Mutating a nanobody against a DUF6968 domain-containing protein

The starting design is a nanobody (VHH) modelled across the strands, helices and loops of its target, a DUF6968 domain-containing protein from Xanthomonadaceae. Every structure and every change in binding here is computed, not measured.

Target sequence: MTERIAERSLQYAVRGGGQRKDLVIRIFSPFIVPVGSVNFEVDGVVAGCRWELEGLPEKVSDTTYGADSVQALQLAANIDGVLAALRDKYDFYFRSGEPYFED

Starting design: QVQLQESGGGLVQAGGSLRLSCAASRSIFKYPNTNWYRQPPGMQRELVATIQRGGFTFYADSVKGRFTISRDRARNTVYLQMNSLKPEDTGVYYCNAALGSDTADSDLAYWGQGTQVTVSS

Predicted complex (target, then binder):
Amino acid sequence: MTERIAERSLQYAVRGGGQRKDLVIRIFSPFIVPVGSVNFEVDGVVAGCRWELEGLPEKVSDTTYGADSVQALQLAANIDGVLAALRDKYDFYFRSGEPYFED
Amino acid sequence: QVQLQESGGGLVQAGGSLRLSCAASRSIFKYPNTNWYRQPPGMQRELVATIQRGGFTFYADSVKGRFTISRDRARNTVYLQMNSLKPEDTGVYYCNAALGSDTADSDLAYWGQGTQVTVSS
Repeated sequence: MTERIAERSLQYAVRGGGQRKDLVIRIFSPFIVPVGSVNFEVDGVVAGCRWELEGLPEKVSDTTYGADSVQALQLAANIDGVLAALRDKYDFYFRSGEPYFED
Repeated sequence: QVQLQESGGGLVQAGGSLRLSCAASRSIFKYPNTNWYRQPPGMQRELVATIQRGGFTFYADSVKGRFTISRDRARNTVYLQMNSLKPEDTGVYYCNAALGSDTADSDLAYWGQGTQVTVSS
């Protein structure tokens, strides 16, 4: 069972100046992929790290895999990449109200 | 907005090979998952292969060992190399950029128009 190990609270709005709403990003403890737990073959040791965004109208979550738990965690923790992909639809802010991305 | 365009489909005999390409109008490297789906005649769309932003790949059991997903970051293009093709591989193949495994059918995912693959016996 994975535990939440990190959290970040932000705000978002629909692009174009909509109402601001709460957004929570969660990252969970990395794990070694158990034999037979996935629907793909594992060649050697593989680790996973789950992350999720809560607060958007859509459910956004995934498990990021890597060669070890450090790599899986590093890739999952790159939340800026995920948020940047969402900028087609949303603007993001720190809880202070400042824009999350400097453009 | 990201626009995705598939190419490389066609008619091929069983045992043959095809290479599909999915060109993106701009970089898709920040998306956690880039996928190939297929829709067989009269059936629902099904996941075929995934490449994650970290390079990790997945395959459906039905194509494992025969299909290879890859990408060229410089050309914003994802490929599906299909070898040892079977009539059961016939369908429309779609590429897709998604934020997670549960977003493929949402407004957060981008889909190509599809390319037809027909494998004759």

Numbering is sequential along each chain and follows no antibody scheme. In the binder's CDR1, P32 rests on target W51 and V82, and N33 hydrogen-bonds to target D62. In CDR2, Q52 and R53 hydrogen-bond to the target's backbone, while F56 and F58 lie against target F40 and Y65. In CDR3, L99 and L108 meet target L86, and D107 forms a salt bridge with target K89. Each round mutates the reference, meaning the best design so far, and is judged against it.

1. Problem: Y goes to S at position 59 and T to I at position 103. Binder Y59 grazes target N39, and binder T103 rests on target V60. Which way does predicted binding move? Solution: Sharply downward, so the starting design remains the reference. The variant cannot be placed reliably on the target, which leaves no contacts to explain the loss or to separate the two mutations.

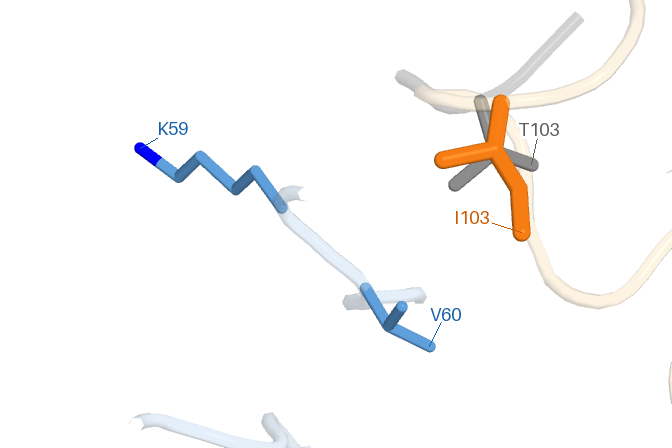
T to I at position 103 beside target K59 and V60, with the old side chain gray, the new one orange and target residues blue. Only one of the repeated predictions is pictured each time, with dashes for its possible hydrogen bonds; the description keeps to bonds found in a majority of the models.

2. Problem: D goes to W at position 102 and L to K at position 108. Binder D102 touches target K59 and hydrogen-bonds to target S61, while binder L108 lies against target E58 and L86. Is this likely to harm binding? Solution: Yes, severe harm is predicted, and both mutations are dropped. No dependable binding arrangement emerges. A bulky ring replacing a hydrogen-bonding acid, or a charge placed beside a target leucine, could each be responsible.

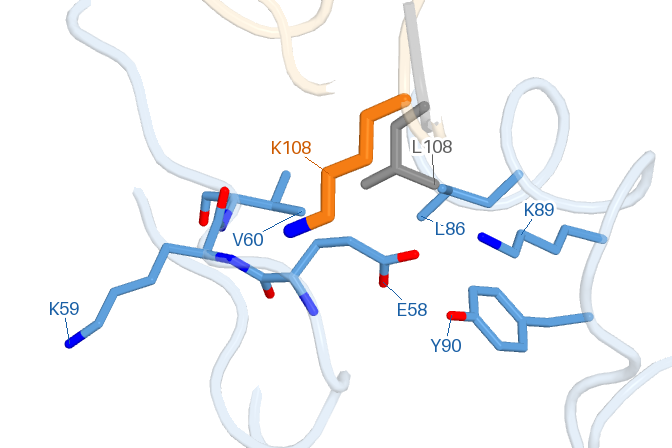
L to K at position 108, with the variant laid onto the earlier design's pose, near target E58, L86 and K89.

3. Problem: T goes to K at position 57 and D to S at position 102. Binder T57 has no lasting contact, and binder D102 engages target K59 and S61. Is the result a stronger or weaker binder? Solution: Weaker, by prediction, and the reference stands. Binder K57 forms a salt bridge with target E41 and binder K64 gains a hydrogen bond to target N39, but S102 only brushes the aspartate's former partners. That loss may outweigh the gains.

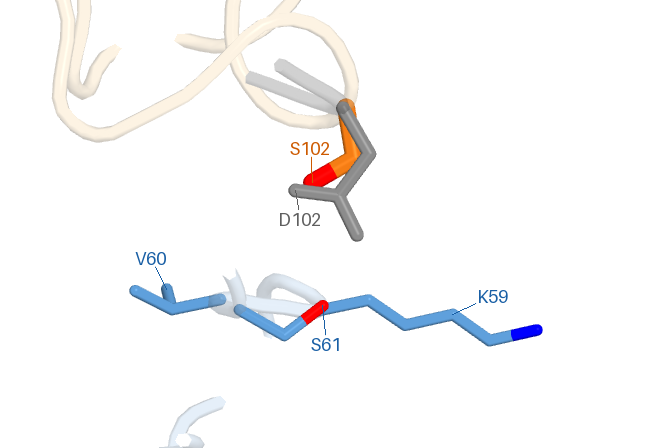
D to S at position 102 beside target K59, V60 and S61.

4. Problem: G goes to L at position 100 and L to I at position 108. Binder G100 skims target S61 and D62, and binder L108 contacts target E58 and L86. What verdict describes the effect on binding? Solution: Decline. The predicted drop is large, and neither mutation is kept. With no trustworthy model of the complex, it is unclear whether the added bulk at 100 or the shifted branching at 108 matters more.

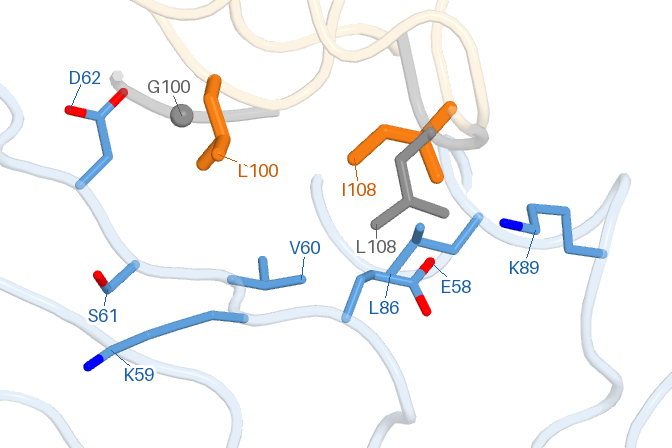
G to L at position 100 and L to I at position 108, near target E58, S61, D62 and L86.

5. Problem: K goes to M at position 30 and L to M at position 99. Binder K30 lightly touches target G81, A84 and A85, and binder L99 sits on target V60 and L86. Is the variant worth pursuing? Solution: Yes, it is predicted to bind better and becomes the reference. Both methionines reach target A85, and M99 keeps the leucine's partners. Binder L108 gains contact with target K89, while binder D102 stops packing against target K59. Flexible, nonpolar side chains probably suit this hydrophobic helix face, though this round cannot divide the credit.

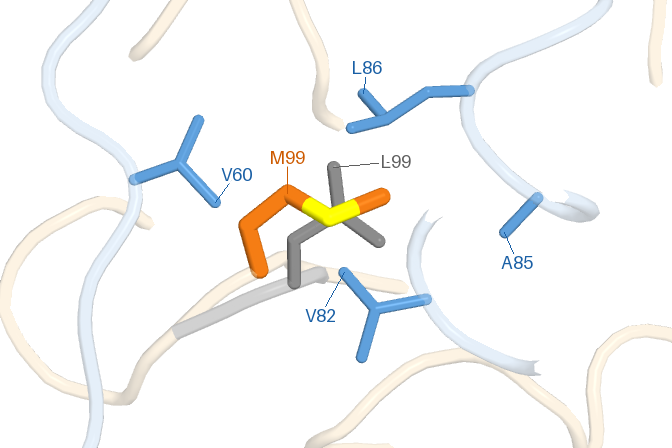
L to M at position 99 among target V60, V82, A85 and L86.

6. Problem: G goes to R at position 100 and T to Q at position 103. Binder G100 skims target S61 and D62, and binder T103 now only grazes target K59. In which direction does predicted binding shift? Solution: Neither way to speak of, so the reference stays. Binder R100 leans on target S61, and binder Q103 brushes target E58 and K59. Binder S106 and the D107 backbone gain hydrogen bonds to target E58, the latter also to target K89. Such polar contacts may do little more than replace bonds to water.

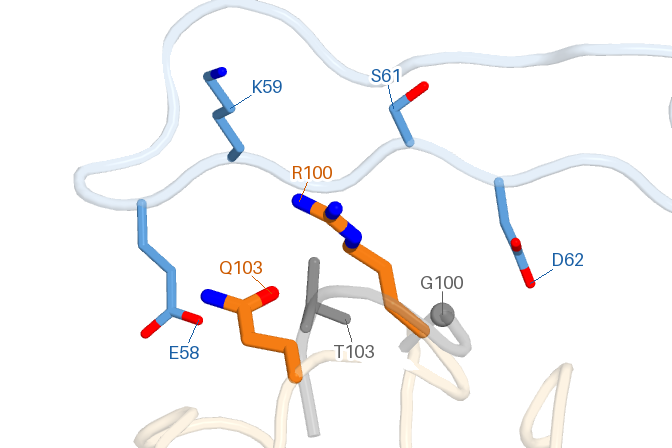
G to R at position 100 and T to Q at position 103, beside target E58, K59, S61 and D62.

7. Problem: R goes to K at position 53. Binder R53 hydrogen-bonds to the backbone of target L75 and N78. Is binding likely to suffer? Solution: Yes, a large loss is predicted, and arginine stays. Binder K53 makes only glancing contact with target L75, N78 and V82, although binder D102 regains its packing against target K59. Since the charge is unchanged, the site probably depends on arginine's broad guanidinium group, which can donate hydrogen bonds to separate backbone carbonyls at once.

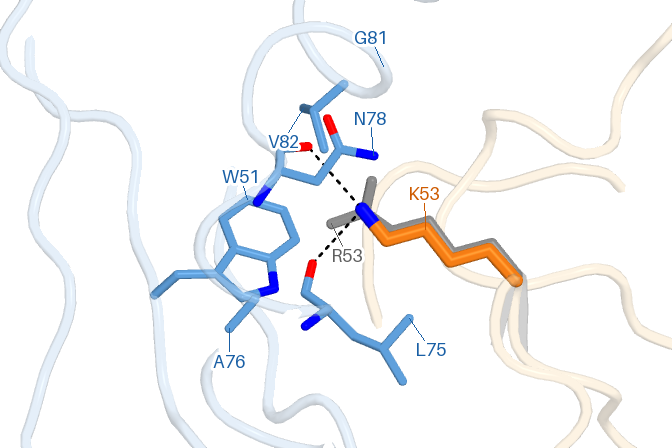
R to K at position 53 near target L75, N78 and V82.

8. Problem: Q goes to R at position 52. Binder Q52 hydrogen-bonds to the backbone of target T63 and Y65. Does this make a stronger or weaker binder? Solution: A weaker one is expected, and glutamine stays. Binder R52 keeps the bond to target T63 and adds a salt bridge with target D62, but merely rests against target Y65. Elsewhere, binder Q1 bonds to target D88, and binder F58 replaces Y59 against target N39. The lost backbone bond seems worth more than the new charge pair.

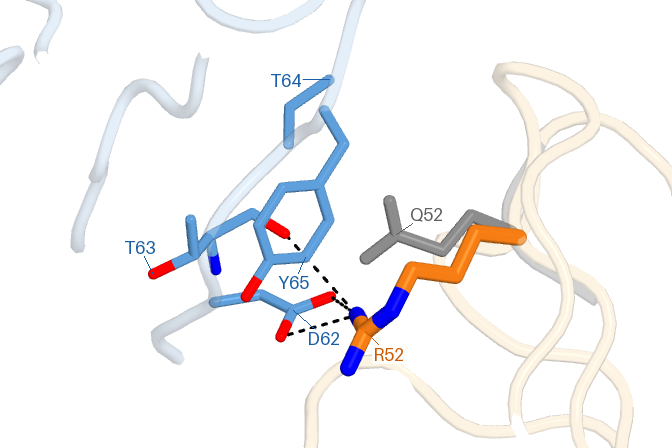
Q to R at position 52 beside target D62, T63 and Y65.

9. Problem: T goes to K at position 57, this time alone. Binder T57 now brushes target N39 and F40. What is the predicted consequence? Solution: Improvement, and K57 joins the reference. It lies along target E41, making both a salt bridge and a backbone-to-backbone hydrogen bond. Binder Y59 shifts its packing to target E41 and pairs backbones with target N39, which also bonds to binder D61. The charge pair plausibly draws this target loop against CDR2. This points to the serine at 102 as the cost in round 3, although the reference has changed since.

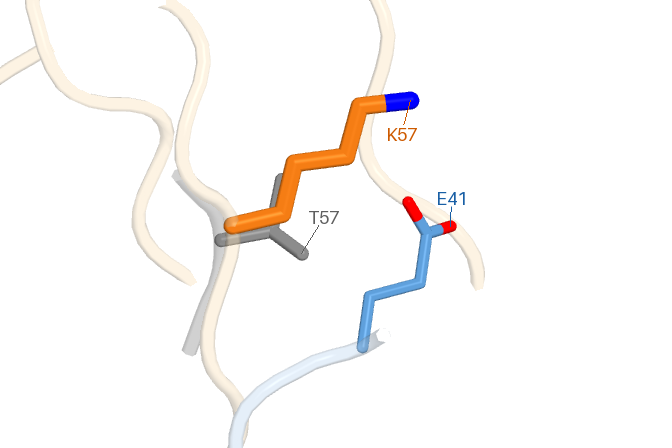
T to K at position 57 beside target E41.

10. Problem: P goes to Q at position 32 and M to L at position 99. Binder P32 rests on target W51 and V82, and binder M99 on target V60, A85 and L86. Is this variant worth pursuing? Solution: Not for binding, which is predicted to be about the same, so the reference holds. Binder Q32 keeps target W51 and hydrogen-bonds to target D62 and T64, while binder L99 retains only target L86. Binder S101 bonds to target D62, and binder D102 forms a salt bridge with target K59. Polar gains may offset lost hydrophobic contact.

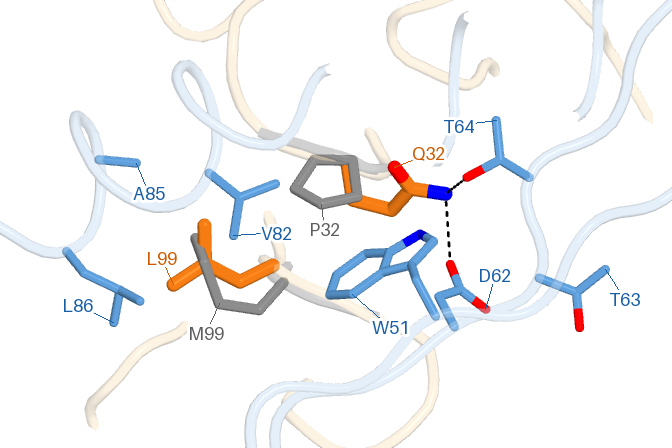
P to Q at position 32 and M to L at position 99, near target W51, D62, T64 and L86.

11. Problem: F goes to S at position 58. Binder F58 nestles against target V38, F40 and Y65. Which way does predicted binding go? Solution: Downward, and the reference is unchanged. Binder S58 scarcely reaches target F40, and binder K57 loses its packing against target E41. A small polar side chain probably leaves this largely aromatic patch uncovered.

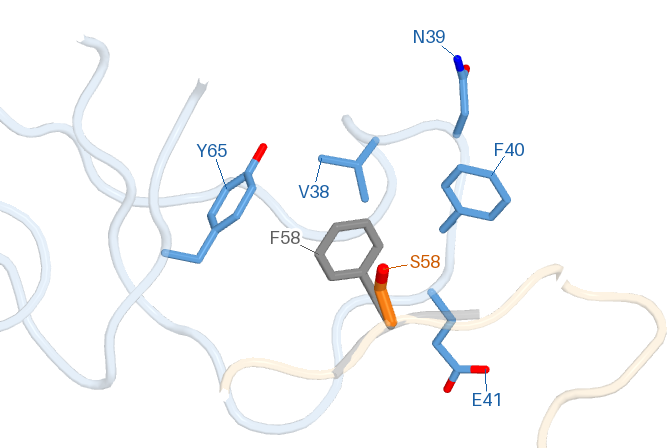
F to S at position 58 near target V38, F40 and Y65.

12. Problem: F goes to V at position 58, again replacing the ring that meets target V38, F40 and Y65. Is this likely to be harmful? Solution: Yes, weaker binding is predicted, and phenylalanine stays. Binder V58 only skims target N39 and F40, and target E41 loses its backbone bond to binder K57 and its packing with binder Y59. Hydrophobicity alone appears insufficient without the ring's reach.

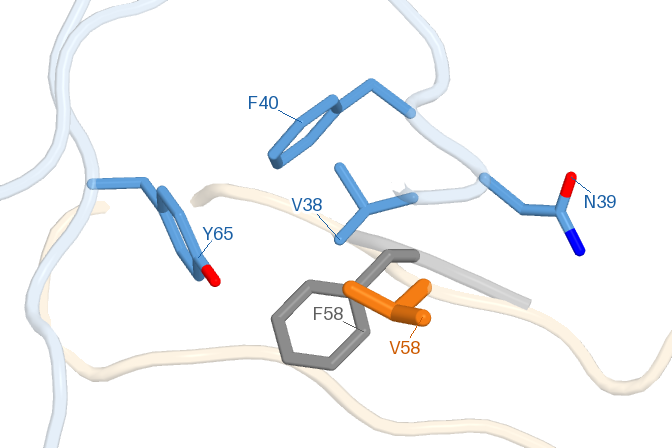
F to V at position 58 near target V38, N39, F40 and Y65.

13. Problem: Y goes to N at position 59 and L to Q at position 108. Binder Y59 bonds through its backbone to target N39 and leans on target E41, while binder L108 contacts target E58 and L86. Is the result stronger or weaker? Solution: Much weaker, by prediction, so both mutations are discarded. Binder N59 hydrogen-bonds to target E41, but binder K57 loses its salt bridge and backbone bond there, and binder F58 leaves target V38. Binder Q108 keeps only target L86. A disrupted CDR2 network is a plausible cause, though a polar amide at 108 may contribute.

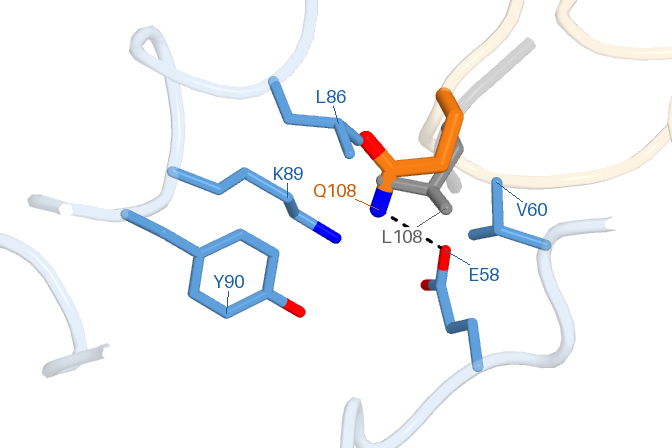
L to Q at position 108 near target E58, L86 and K89.

14. Problem: G goes to I at position 54 and F to Y at position 58. Binder G54 grazes target L75, and binder F58 covers target V38, F40 and Y65. Which word sums up the effect? Solution: Decline, predicted to be steep, and the reference stays. The variant has no credible placement, so contacts offer no explanation. Isoleucine might strain a turn that favors glycine, or tyrosine's hydroxyl might fit the patch poorly.

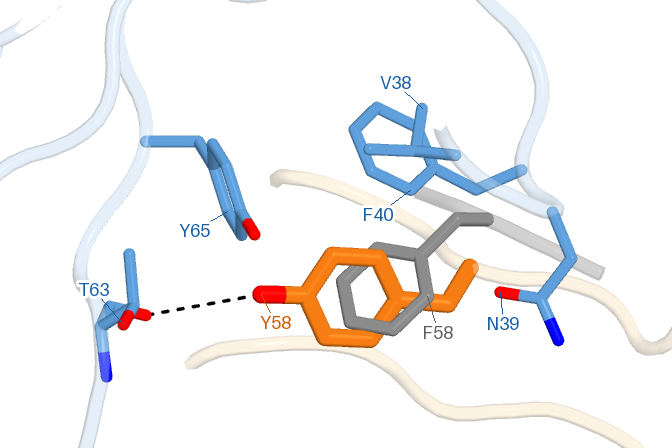
F to Y at position 58 near target V38, F40, T63 and Y65.

15. Problem: M goes to L at position 99 on its own. Binder M99 spans target V60, A85 and L86. Is this one worth pursuing? Solution: No, it is predicted to bind worse, and methionine stays. Binder L99 keeps target V60 and L86 but misses A85, while binder K64 gains a hydrogen bond to target N39. Methionine's longer reach probably matters. The comparison also suggests that glutamine at 32 compensates for this loss in round 10.

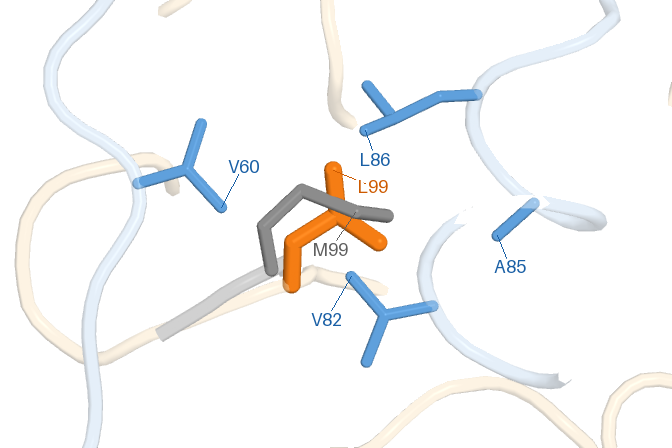
M to L at position 99 among target V60, V82, A85 and L86.

16. Problem: Q goes to S at position 52. Binder Q52 bridges the backbone of target T63 and Y65. What direction does predicted binding take? Solution: Steeply downward, and the mutation is dropped. No convincing complex forms in the model. Serine is probably too short to make both bonds, and together with the arginine result this suggests a site matched to glutamine's length and amide group.

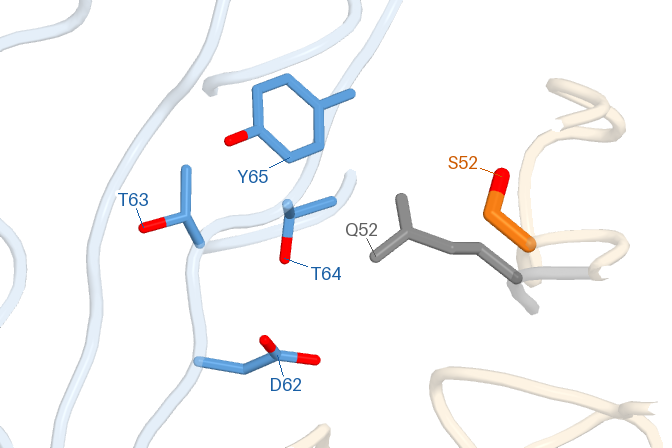
Q to S at position 52 beside target D62, T63 and Y65.

17. Problem: A goes to N at position 98 and S to E at position 101. Binder A98 has no lasting contact, and binder S101 makes a backbone hydrogen bond to target D62. Is harm to binding likely? Solution: No, a benefit is predicted, and the variant becomes the reference. Binder N98 still makes no consistent contact. Binder E101 keeps the backbone bond and adds others to target K59 and S61, despite the like charge of nearby target D62. Target K59 also gains a salt bridge with binder D102 and packing from binder T103. CDR3 may settle better along the target strand, but neither mutation can be credited alone.

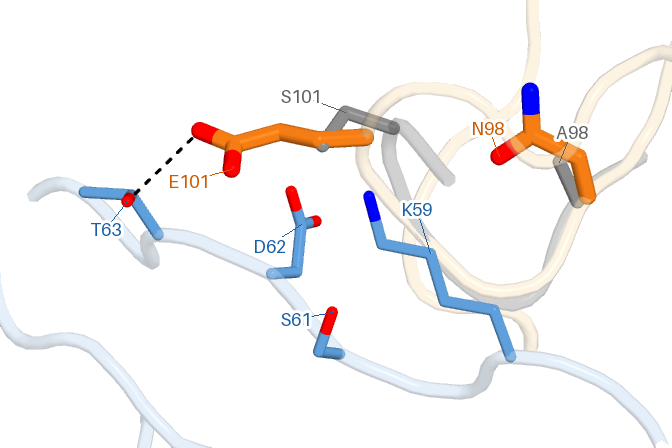
A to N at position 98 and S to E at position 101, with target K59, S61 and D62.

The best design overall comes from round 17 and carries M30, K57, N98, M99 and E101. It is predicted to bind far better than the starting design, and its interface is modelled with confidence.

Final design: QVQLQESGGGLVQAGGSLRLSCAASRSIFMYPNTNWYRQPPGMQRELVATIQRGGFKFYADSVKGRFTISRDRARNTVYLQMNSLKPEDTGVYYCNANMGEDTADSDLAYWGQGTQVTVSS

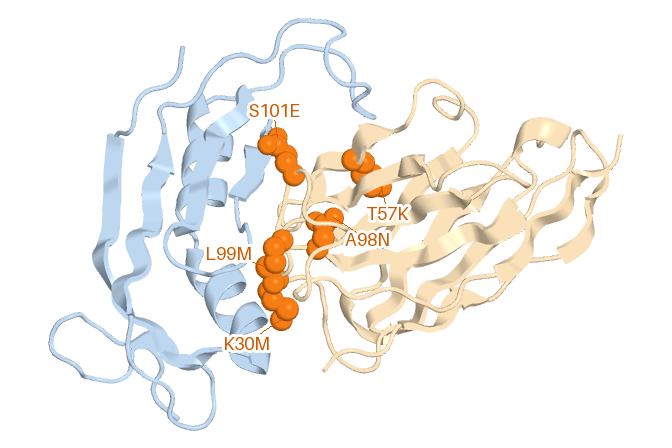
The whole final complex, with the target pale blue, the binder pale orange and side chains that differ from the start as orange spheres.

The predictions favor a binder whose CDR2 pairs precise backbone recognition with aromatic packing. They call for glutamine at 52 against the backbone of target T63 and Y65, and arginine at 53 against that of target L75 and N78. Phenylalanine at 58 covers target V38, F40 and Y65, beside binder F56, which is well packed but untested. Lysine at 57 complements target E41, with binder Y59 lying along the same target loop.

On the helix bearing target A85 and L86, the predictions favor long nonpolar side chains, most clearly methionine at 99, accompanied by binder M30 and L108. They also favor a CDR3 that runs its backbone along target K59 to D62, as it does with binder N98 and E101 together.

They disfavor shrinking binder F58, replacing Q52 with serine or arginine, and even the conservative swap of R53 for lysine. Every variant that alters binder Y59, D102 or L108 also fares worse, though always with a second mutation present. Extra polar contacts do not reliably raise predicted binding, particularly when they cost a backbone hydrogen bond or hydrophobic packing.